# Fitting a nanobody to a prolyl isomerase

How does a binder grip a greasy pocket surrounded by charged and polar groups? On this peptidyl-prolyl cis-trans isomerase from Phycisphaerae, covering nonpolar surface has to be balanced against satisfying the hydrogen-bonding groups around it.

Target sequence: METAVAYPQAIIETDKGTITVELWDDVAPNHVKNMLDLGAKGFYDGLGFHRILDNFVIQGGCPNTKEGANGMPGTGGPGYNVNAEFNDKQHEEGVLSMARSADPNSAGSQFFICLSRGGCQHLDGEYTAFGKVIDGMDVVEAIAGVKKDGNGFPEGEMPRMTGGIKAVETA

Starting nanobody (VHH): QVQLVESGGGLVQAGGSLRLSCAASGISLRDYDMAWYRQDPGKQRALVARIFVGGSTYYDDSVKGRFTISRDNAKNTVHLQMNSLKPEDTAVYYCNARFVFRSEAYWGQGTQVTVSS

Folding the sequences together gives this model.
């Protein structure tokens, strides 16, 4: 008899609405723990989606996106790295995956949400997919629809995780 | 070691065309947003055109409709087709590669474009 695996869930509370995700702790346990731990500490509170690329991704979670921060957006992390947990999950629309430098073991706090399969399929097996949107894809699309400059940086007010990232409590 | 090597610059009369090329080694361009920047004497480098990993493009308003950026990931090259050139396009042009998800970036040494009136 096989039993279904119940994935933990989290809420990403943004100024454009709420995104609910499931987190794949069977294939990416350290990445899931990292997001939930940082969320519980308020690390994501007020952080923005600083990089938005049409038909590809929205990317956020850099501490240098917080208002008043001294560093350049995109350059920051939590002060430590999370090793790669590459797996067989495909980067489909709504999949959460972990941003990193060219070093596969350089993930920190920055993550992205895929906007299309066609734009993201080349990421399979090379980036740690660790969850997916289960509600609020319209909010993801609203974030993706903001006006961007030549670097993919929002030109107006940056969309922000105004309420951070919070584990969904089971009743 | 990462290298970006530009070629295709030179002297051209106004109204003419040039095709700049940038060949990369030490990295796979499929993971990089590629761009051409230009630097006028005494000024900071300015973005001319970018082609993102996902294939979308951005152009500065001054070159829109005249310049076309393209990439060939299999050959590890990026190009800038420059048509209807004006004396104001005279500058040193730099190839730039920026890793898609973090701020790691590489620059070429530049190629001079000179447009005579």

Residues are numbered sequentially along each chain, not by an antibody scheme. All structures and binding outcomes here are computational estimates, and none has been measured.

The target's pocket includes F56, V57, F112, L123 and Y127, with R51, H122, E126 and N151 among the site's polar residues. Each step mutates the current lead, initially the starting nanobody, and a variant takes over only if it is predicted to bind better.

## Step 1: F99P/S103L

True or false: with F99P/S103L, the binder is no longer predicted to bind as well as the current lead?

Result: True, it is predicted to bind far less well. In the lead's CDR3, F99 rests against target S101 and A102, while S103 grazes target G74 and T75. The variant cannot be placed reliably. Proline removes the aromatic ring and restricts the backbone, which may disturb the loop, though leucine could also contribute.

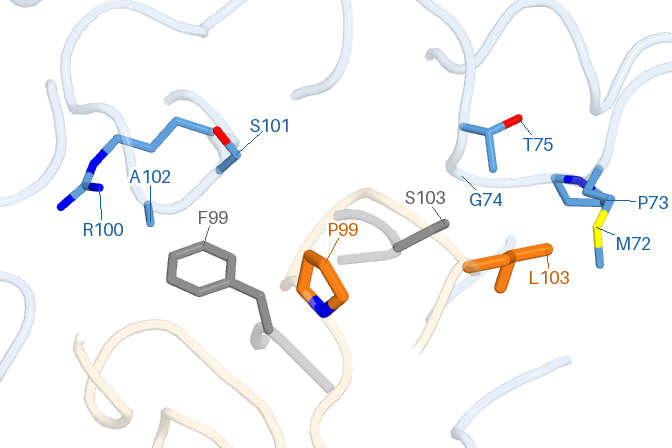
F99P/S103L near target M72 to T75 and R100 to A102, with old side chains gray, new ones orange and target residues blue. The close-ups each come from a single predicted structure, whose polar contacts are dashed; the text counts only contacts that most of the models share.

## Step 2: Y32Q/F101L

Is the Y32Q/F101L variant expected to be a stronger binder than the current lead?

Result: No, much weaker, with no dependable pose. Binder Y32 in CDR1 only brushes target A102, but F101 in CDR3 fills the pocket formed by target F56, V57, Q59, A99, F112, L123 and Y127. Its backbone also hydrogen-bonds to Q59. Leucine is hydrophobic but smaller, and may fill this space poorly.

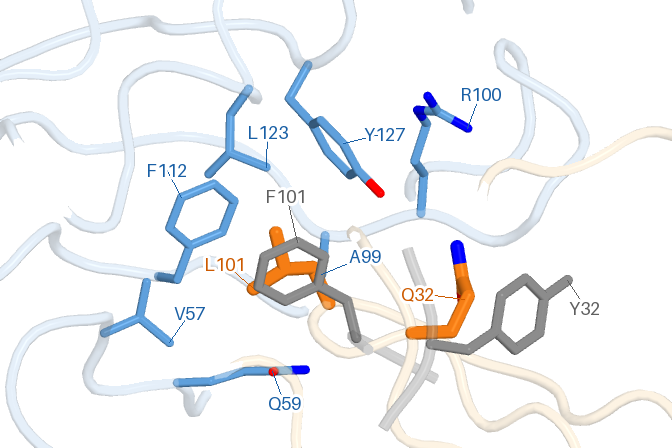
Y32Q/F101L with target V57, Q59, A99, F112, L123 and Y127.

## Step 3: R50K/R98G/S103T

Is R50K/R98G/S103T predicted to be deleterious to binding?

Result: Yes, severely, and the binding geometry becomes uncertain. The lead's R50 in CDR2 hydrogen-bonds to target N151 and the G150 backbone, and its R98 in CDR3 also bonds to N151. Lysine changes the hydrogen-bond donors and glycine removes a side chain, so the hold on this target loop may fail. S103T alters only a light contact, but its share is unknown.

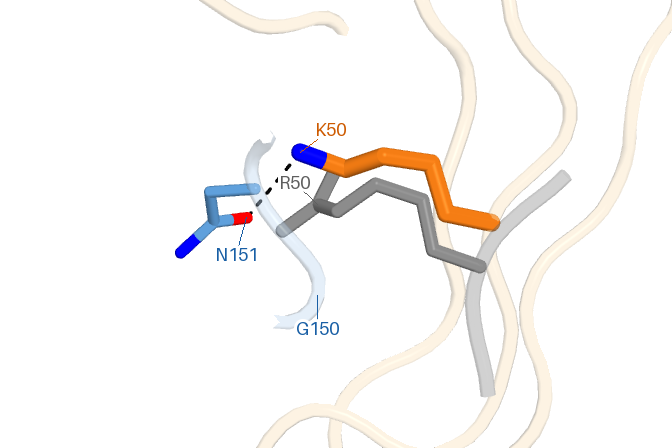
R50K beside target G150 and N151.

## Step 4: D31P/Y58S

True or false: with D31P/Y58S, modelled binding falls below that of the current lead?

Result: True, far below, and no convincing complex emerges. Binder D31 in CDR1 sits near the like-charged target E126, while Y58 in CDR2 lies against target D149 and G150. Any relief from removing the charge may be outweighed by proline's backbone constraint or the loss of the tyrosine ring.

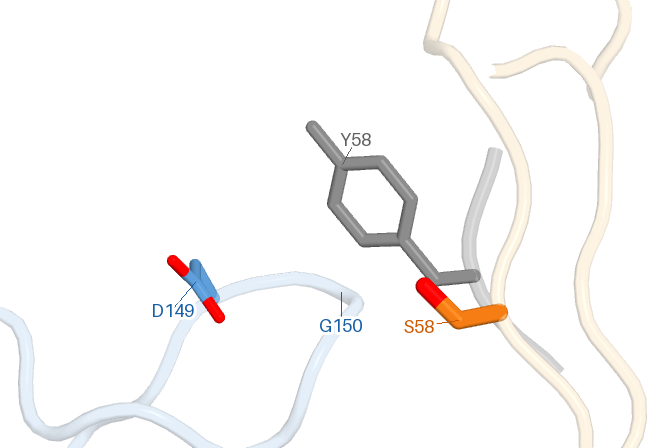
Y58S beside target D149 and G150.

## Step 5: F101D/R102S

Is F101D/R102S a stronger predicted binder than the current lead?

Result: No, far weaker, with no trustworthy placement. Aspartate offers a charge to the largely nonpolar pocket that binder F101 fills, which is probably costly. Serine also gives up the long side chain of binder R102, which lies along target R100 and S101 and hydrogen-bonds to the target's S106 backbone.

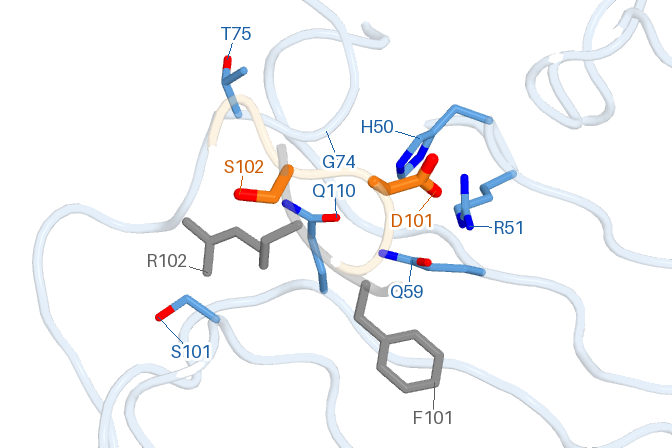
F101D/R102S, laid onto the earlier design's pose, with target R51, Q59, T75, S101 and Q110.

## Step 6: D31A/V100G

Is D31A/V100G expected to harm binding?

Result: Yes, it is deleterious in the model. Binder A31 removes the like-charge pairing with target E126 and makes no lasting contact. In CDR3, G100 keeps valine's backbone hydrogen bond to target R51 but loses its packing against target F56. Neighboring F101 also loses touch with target V57, suggesting that a side chain at binder position 100 helps seat the loop.

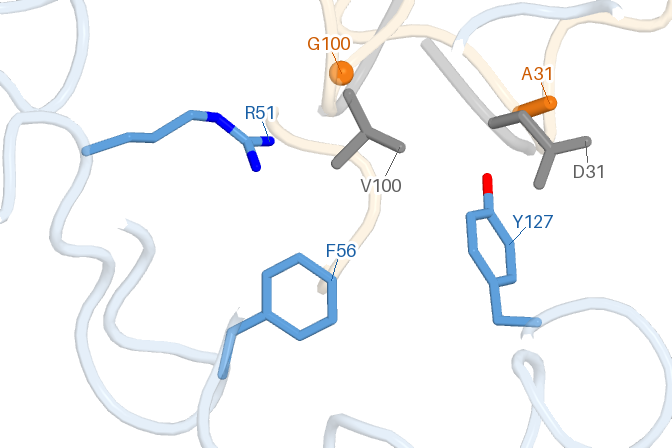
D31A/V100G with target R51, F56 and Y127.

## Step 7: F101Y/S103L

True or false: F101Y/S103L is predicted to bind less well than the current lead?

Result: True, by a wide margin, and its pose is unresolved. Tyrosine keeps the ring of binder F101 but adds a hydroxyl, for which the pocket may have no room. S103L, replacing a light touch on target G74 and T75, also appears in step 1 and remains a suspect.

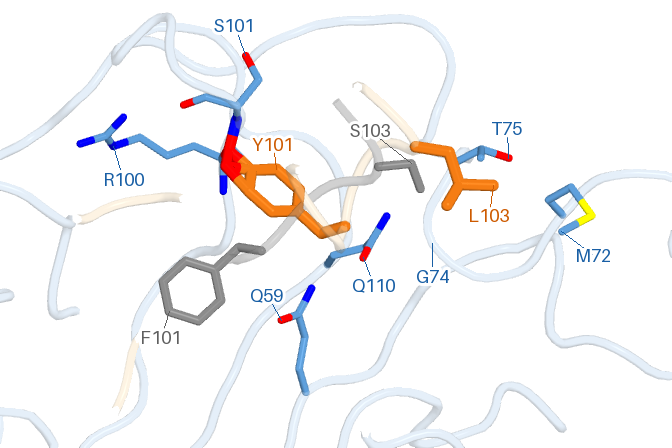
F101Y/S103L with target Q59, M72, G74, T75 and Q110.

## Step 8: Y58P/F99V

Does the model make Y58P/F99V a stronger binder than the current lead?

Result: No, a much weaker one, with no settled orientation. The binder gives up Y58, which covers target D149 and G150, and F99, which covers target S101 and A102. Flat rings may suit these loop surfaces better than compact proline and valine.

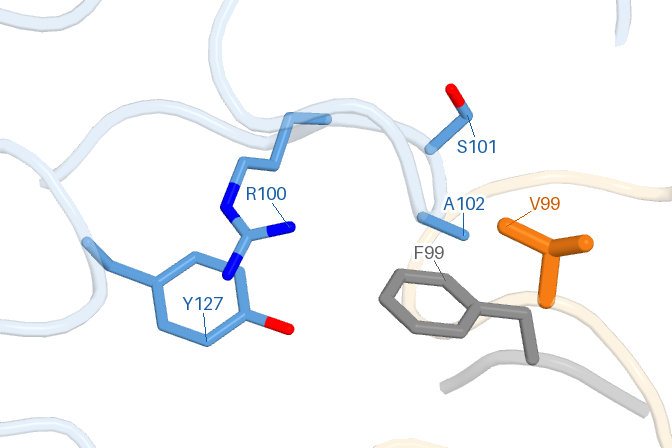
F99V near target R100, S101, A102 and Y127.

## Step 9: F99Y/F101Y

Is F99Y/F101Y deleterious to predicted binding?

Result: Yes, strongly, and the complex cannot be modelled with confidence. The binder merely gains hydroxyls on the rings that meet target S101 and A102 and fill the pocket. Aromatic character alone seems insufficient at one or both positions, perhaps because burying an unpaired hydroxyl is costly.

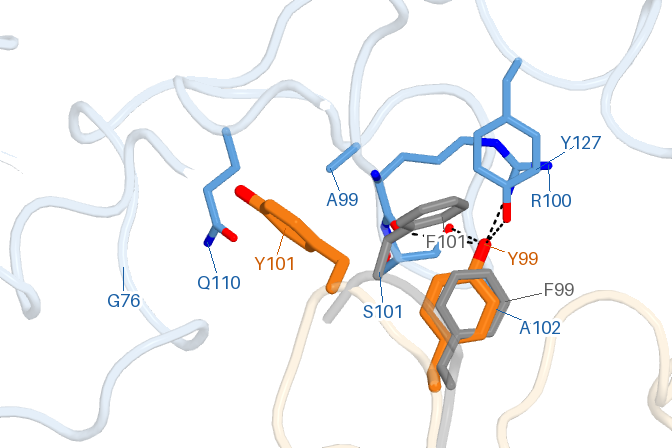
F99Y/F101Y with target A99, R100, S101, A102, Q110 and Y127.

## Step 10: D31G/R50N/V53L

True or false: with D31G/R50N/V53L, predicted binding no longer matches or exceeds the current lead's?

Result: False; it is predicted to bind better, and all three mutations carry forward. Binder G31 removes the acid near target E126. N50 keeps arginine's hydrogen bonds to target G150 and N151, so these need no positive charge. In CDR2, binder L53 retains valine's contact with target H122 but not with target F56.

Elsewhere, the binder's framework Y37 gains a hydrogen bond to target N151, and its S103 gains one to the target's P73 backbone. Binder R30 loses its salt bridge to target E126, and binder F52 and R98 stop packing against N151. The gain cannot be assigned to a single mutation.

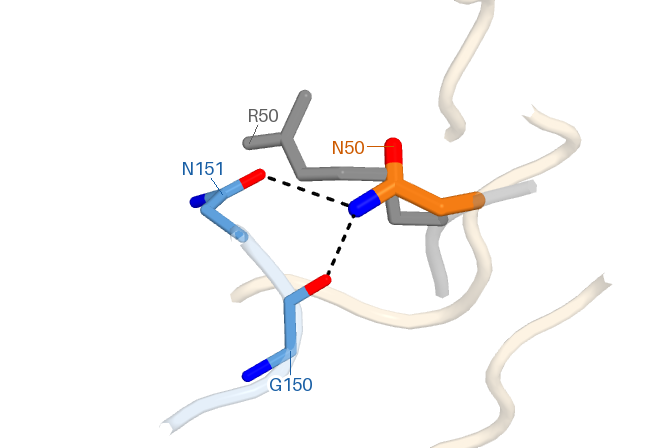
R50N beside target G150 and N151.

## Step 11: V100E/S103P

Is the V100E/S103P variant predicted to be a stronger binder than the current lead?

Result: Yes, stronger, and it becomes the lead. Binder E100 preserves the backbone bond to target R51 and the packing on target F56, and adds a hydrogen bond to target H122. Unlike glycine, glutamate has a carbon chain to rest on the ring, as well as a polar tip. Binder P103 trades serine's bond to target P73 for packing against target M72, G74 and T75. Proline may also stiffen CDR3 in a way leucine and threonine cannot. Either mutation, or both, could explain the gain.

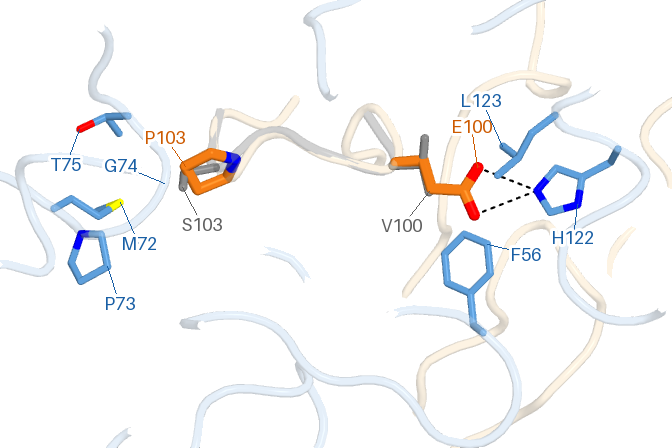
V100E/S103P with target F56, M72, P73, G74, T75 and H122.

## Step 12: L53V/S56F

Is L53V/S56F deleterious in the prediction?

Result: No; it is predicted to be advantageous, and both mutations are kept. Binder position 53 returns to valine and still meets target H122. Also in CDR2, the binder's new F56 skims target D54, where serine had no stable contact. The salt bridge from binder R30 to target E126 returns, while binder E100 loses its backbone bond to target R51. These mixed changes do not clearly explain the improvement.

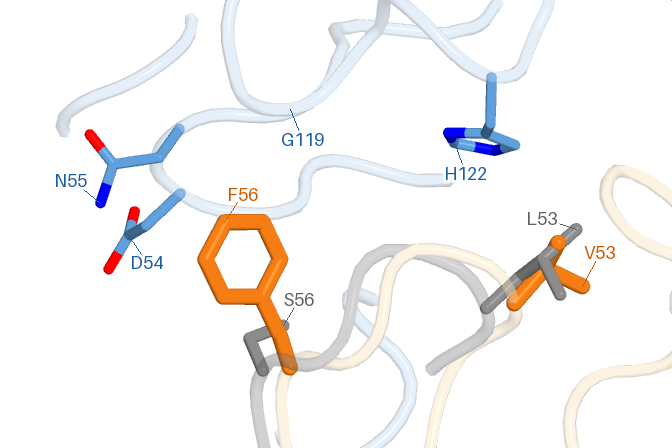
L53V/S56F with target D54, N55, G119 and H122.

## Step 13: G54R/F99Y/F101I

True or false: G54R/F99Y/F101I lowers expected binding relative to the current lead?

Result: True, sharply, leaving no credible pose. Arginine adds bulk where binder G54 in CDR2 just reaches target H122, and tyrosine alters the ring now lying on target R100, S101 and A102. Branched isoleucine probably fits the pocket less well than binder F101, though the three effects cannot be separated.

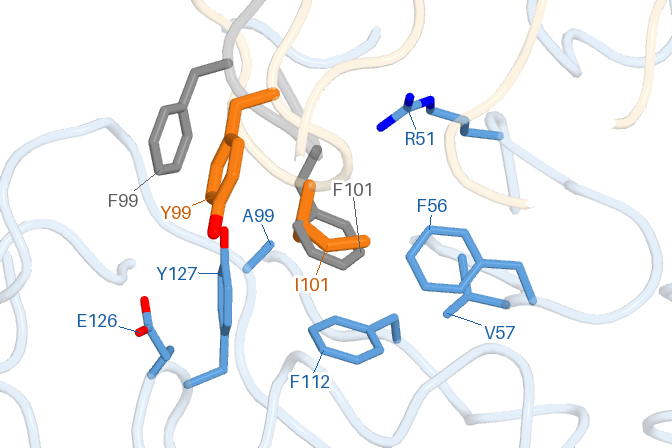
F99Y/F101I with target R51, F56, V57, A99, F112 and Y127.

## Step 14: F52M/R98S

Is F52M/R98S modelled as a stronger binder than the current lead?

Result: No, far weaker. In CDR2, binder M52 still packs against target L53, as phenylalanine does, but S98 loses arginine's hydrogen bond to target N151. Binder E100 stops packing on target H122, and P103 on target M72, although binder R102 gains a bond to the target's S106 backbone. Losing R98 may loosen CDR3, but methionine could also fit less snugly.

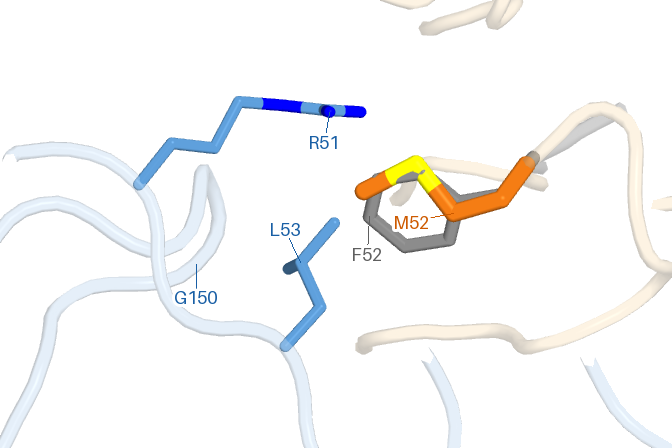
F52M with target R51, L53 and G150.

## Step 15: R98F/F99N

Is R98F/F99N expected to be deleterious to binding?

Result: Yes, greatly, and no reliable arrangement is found. A phenylalanine side chain cannot replace binder R98's hydrogen bond to target N151, and asparagine lacks the broad face that binder F99 lays on target R100 to A102. Both losses plausibly matter.

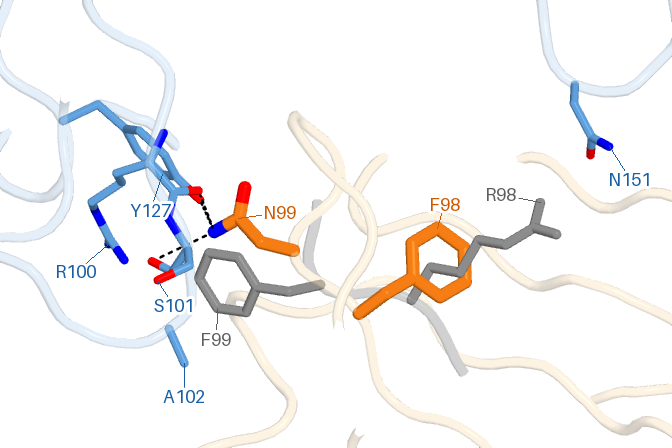
R98F/F99N with target R100, S101, A102, Y127 and N151.

## What does this target want from a binder?

The best design comes from step 12 and carries D31G/R50N/S56F/V100E/S103P. It has a confidently modelled interface and is predicted to bind far better than the starting nanobody.

Final sequence: QVQLVESGGGLVQAGGSLRLSCAASGISLRGYDMAWYRQDPGKQRALVANIFVGGFTYYDDSVKGRFTISRDNAKNTVHLQMNSLKPEDTAVYYCNARFEFRPEAYWGQGTQVTVSS

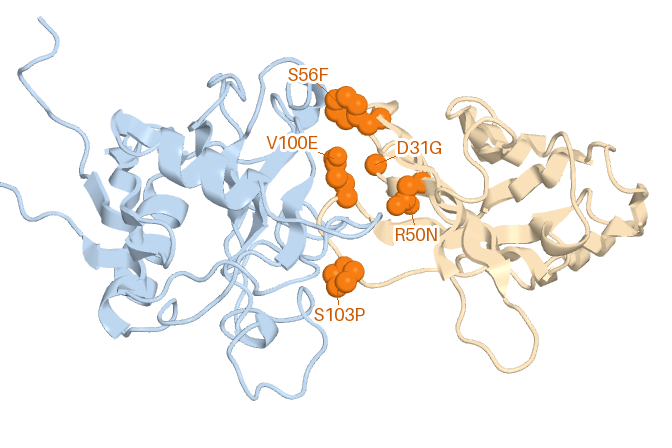
The whole final complex, with the target pale blue, the binder pale orange and side chains that differ from the start as orange spheres.

The predictions favor a CDR3 with phenylalanine at 101 in the pocket and at 99 against target R100 to A102, with binder R102 alongside. They also favor glutamate at binder position 100, spanning target F56 and H122, and proline at 103 against target M72, G74 and T75.

Around this core, the favored design offers hydrogen bonds to target N151 from Y37, N50 and R98, and salt bridges from R30 and D33 to target E126 and R51 respectively. Binder F52, V53 and Y58 supply packing against target L53, H122 and G150 respectively, and position 31 carries no acid.

The predictions argue against replacing binder F99 or F101, even with tyrosine, against losing R98 or Y58, and against glycine at 100. Because every step combines mutations, these preferences are inferences about individual positions.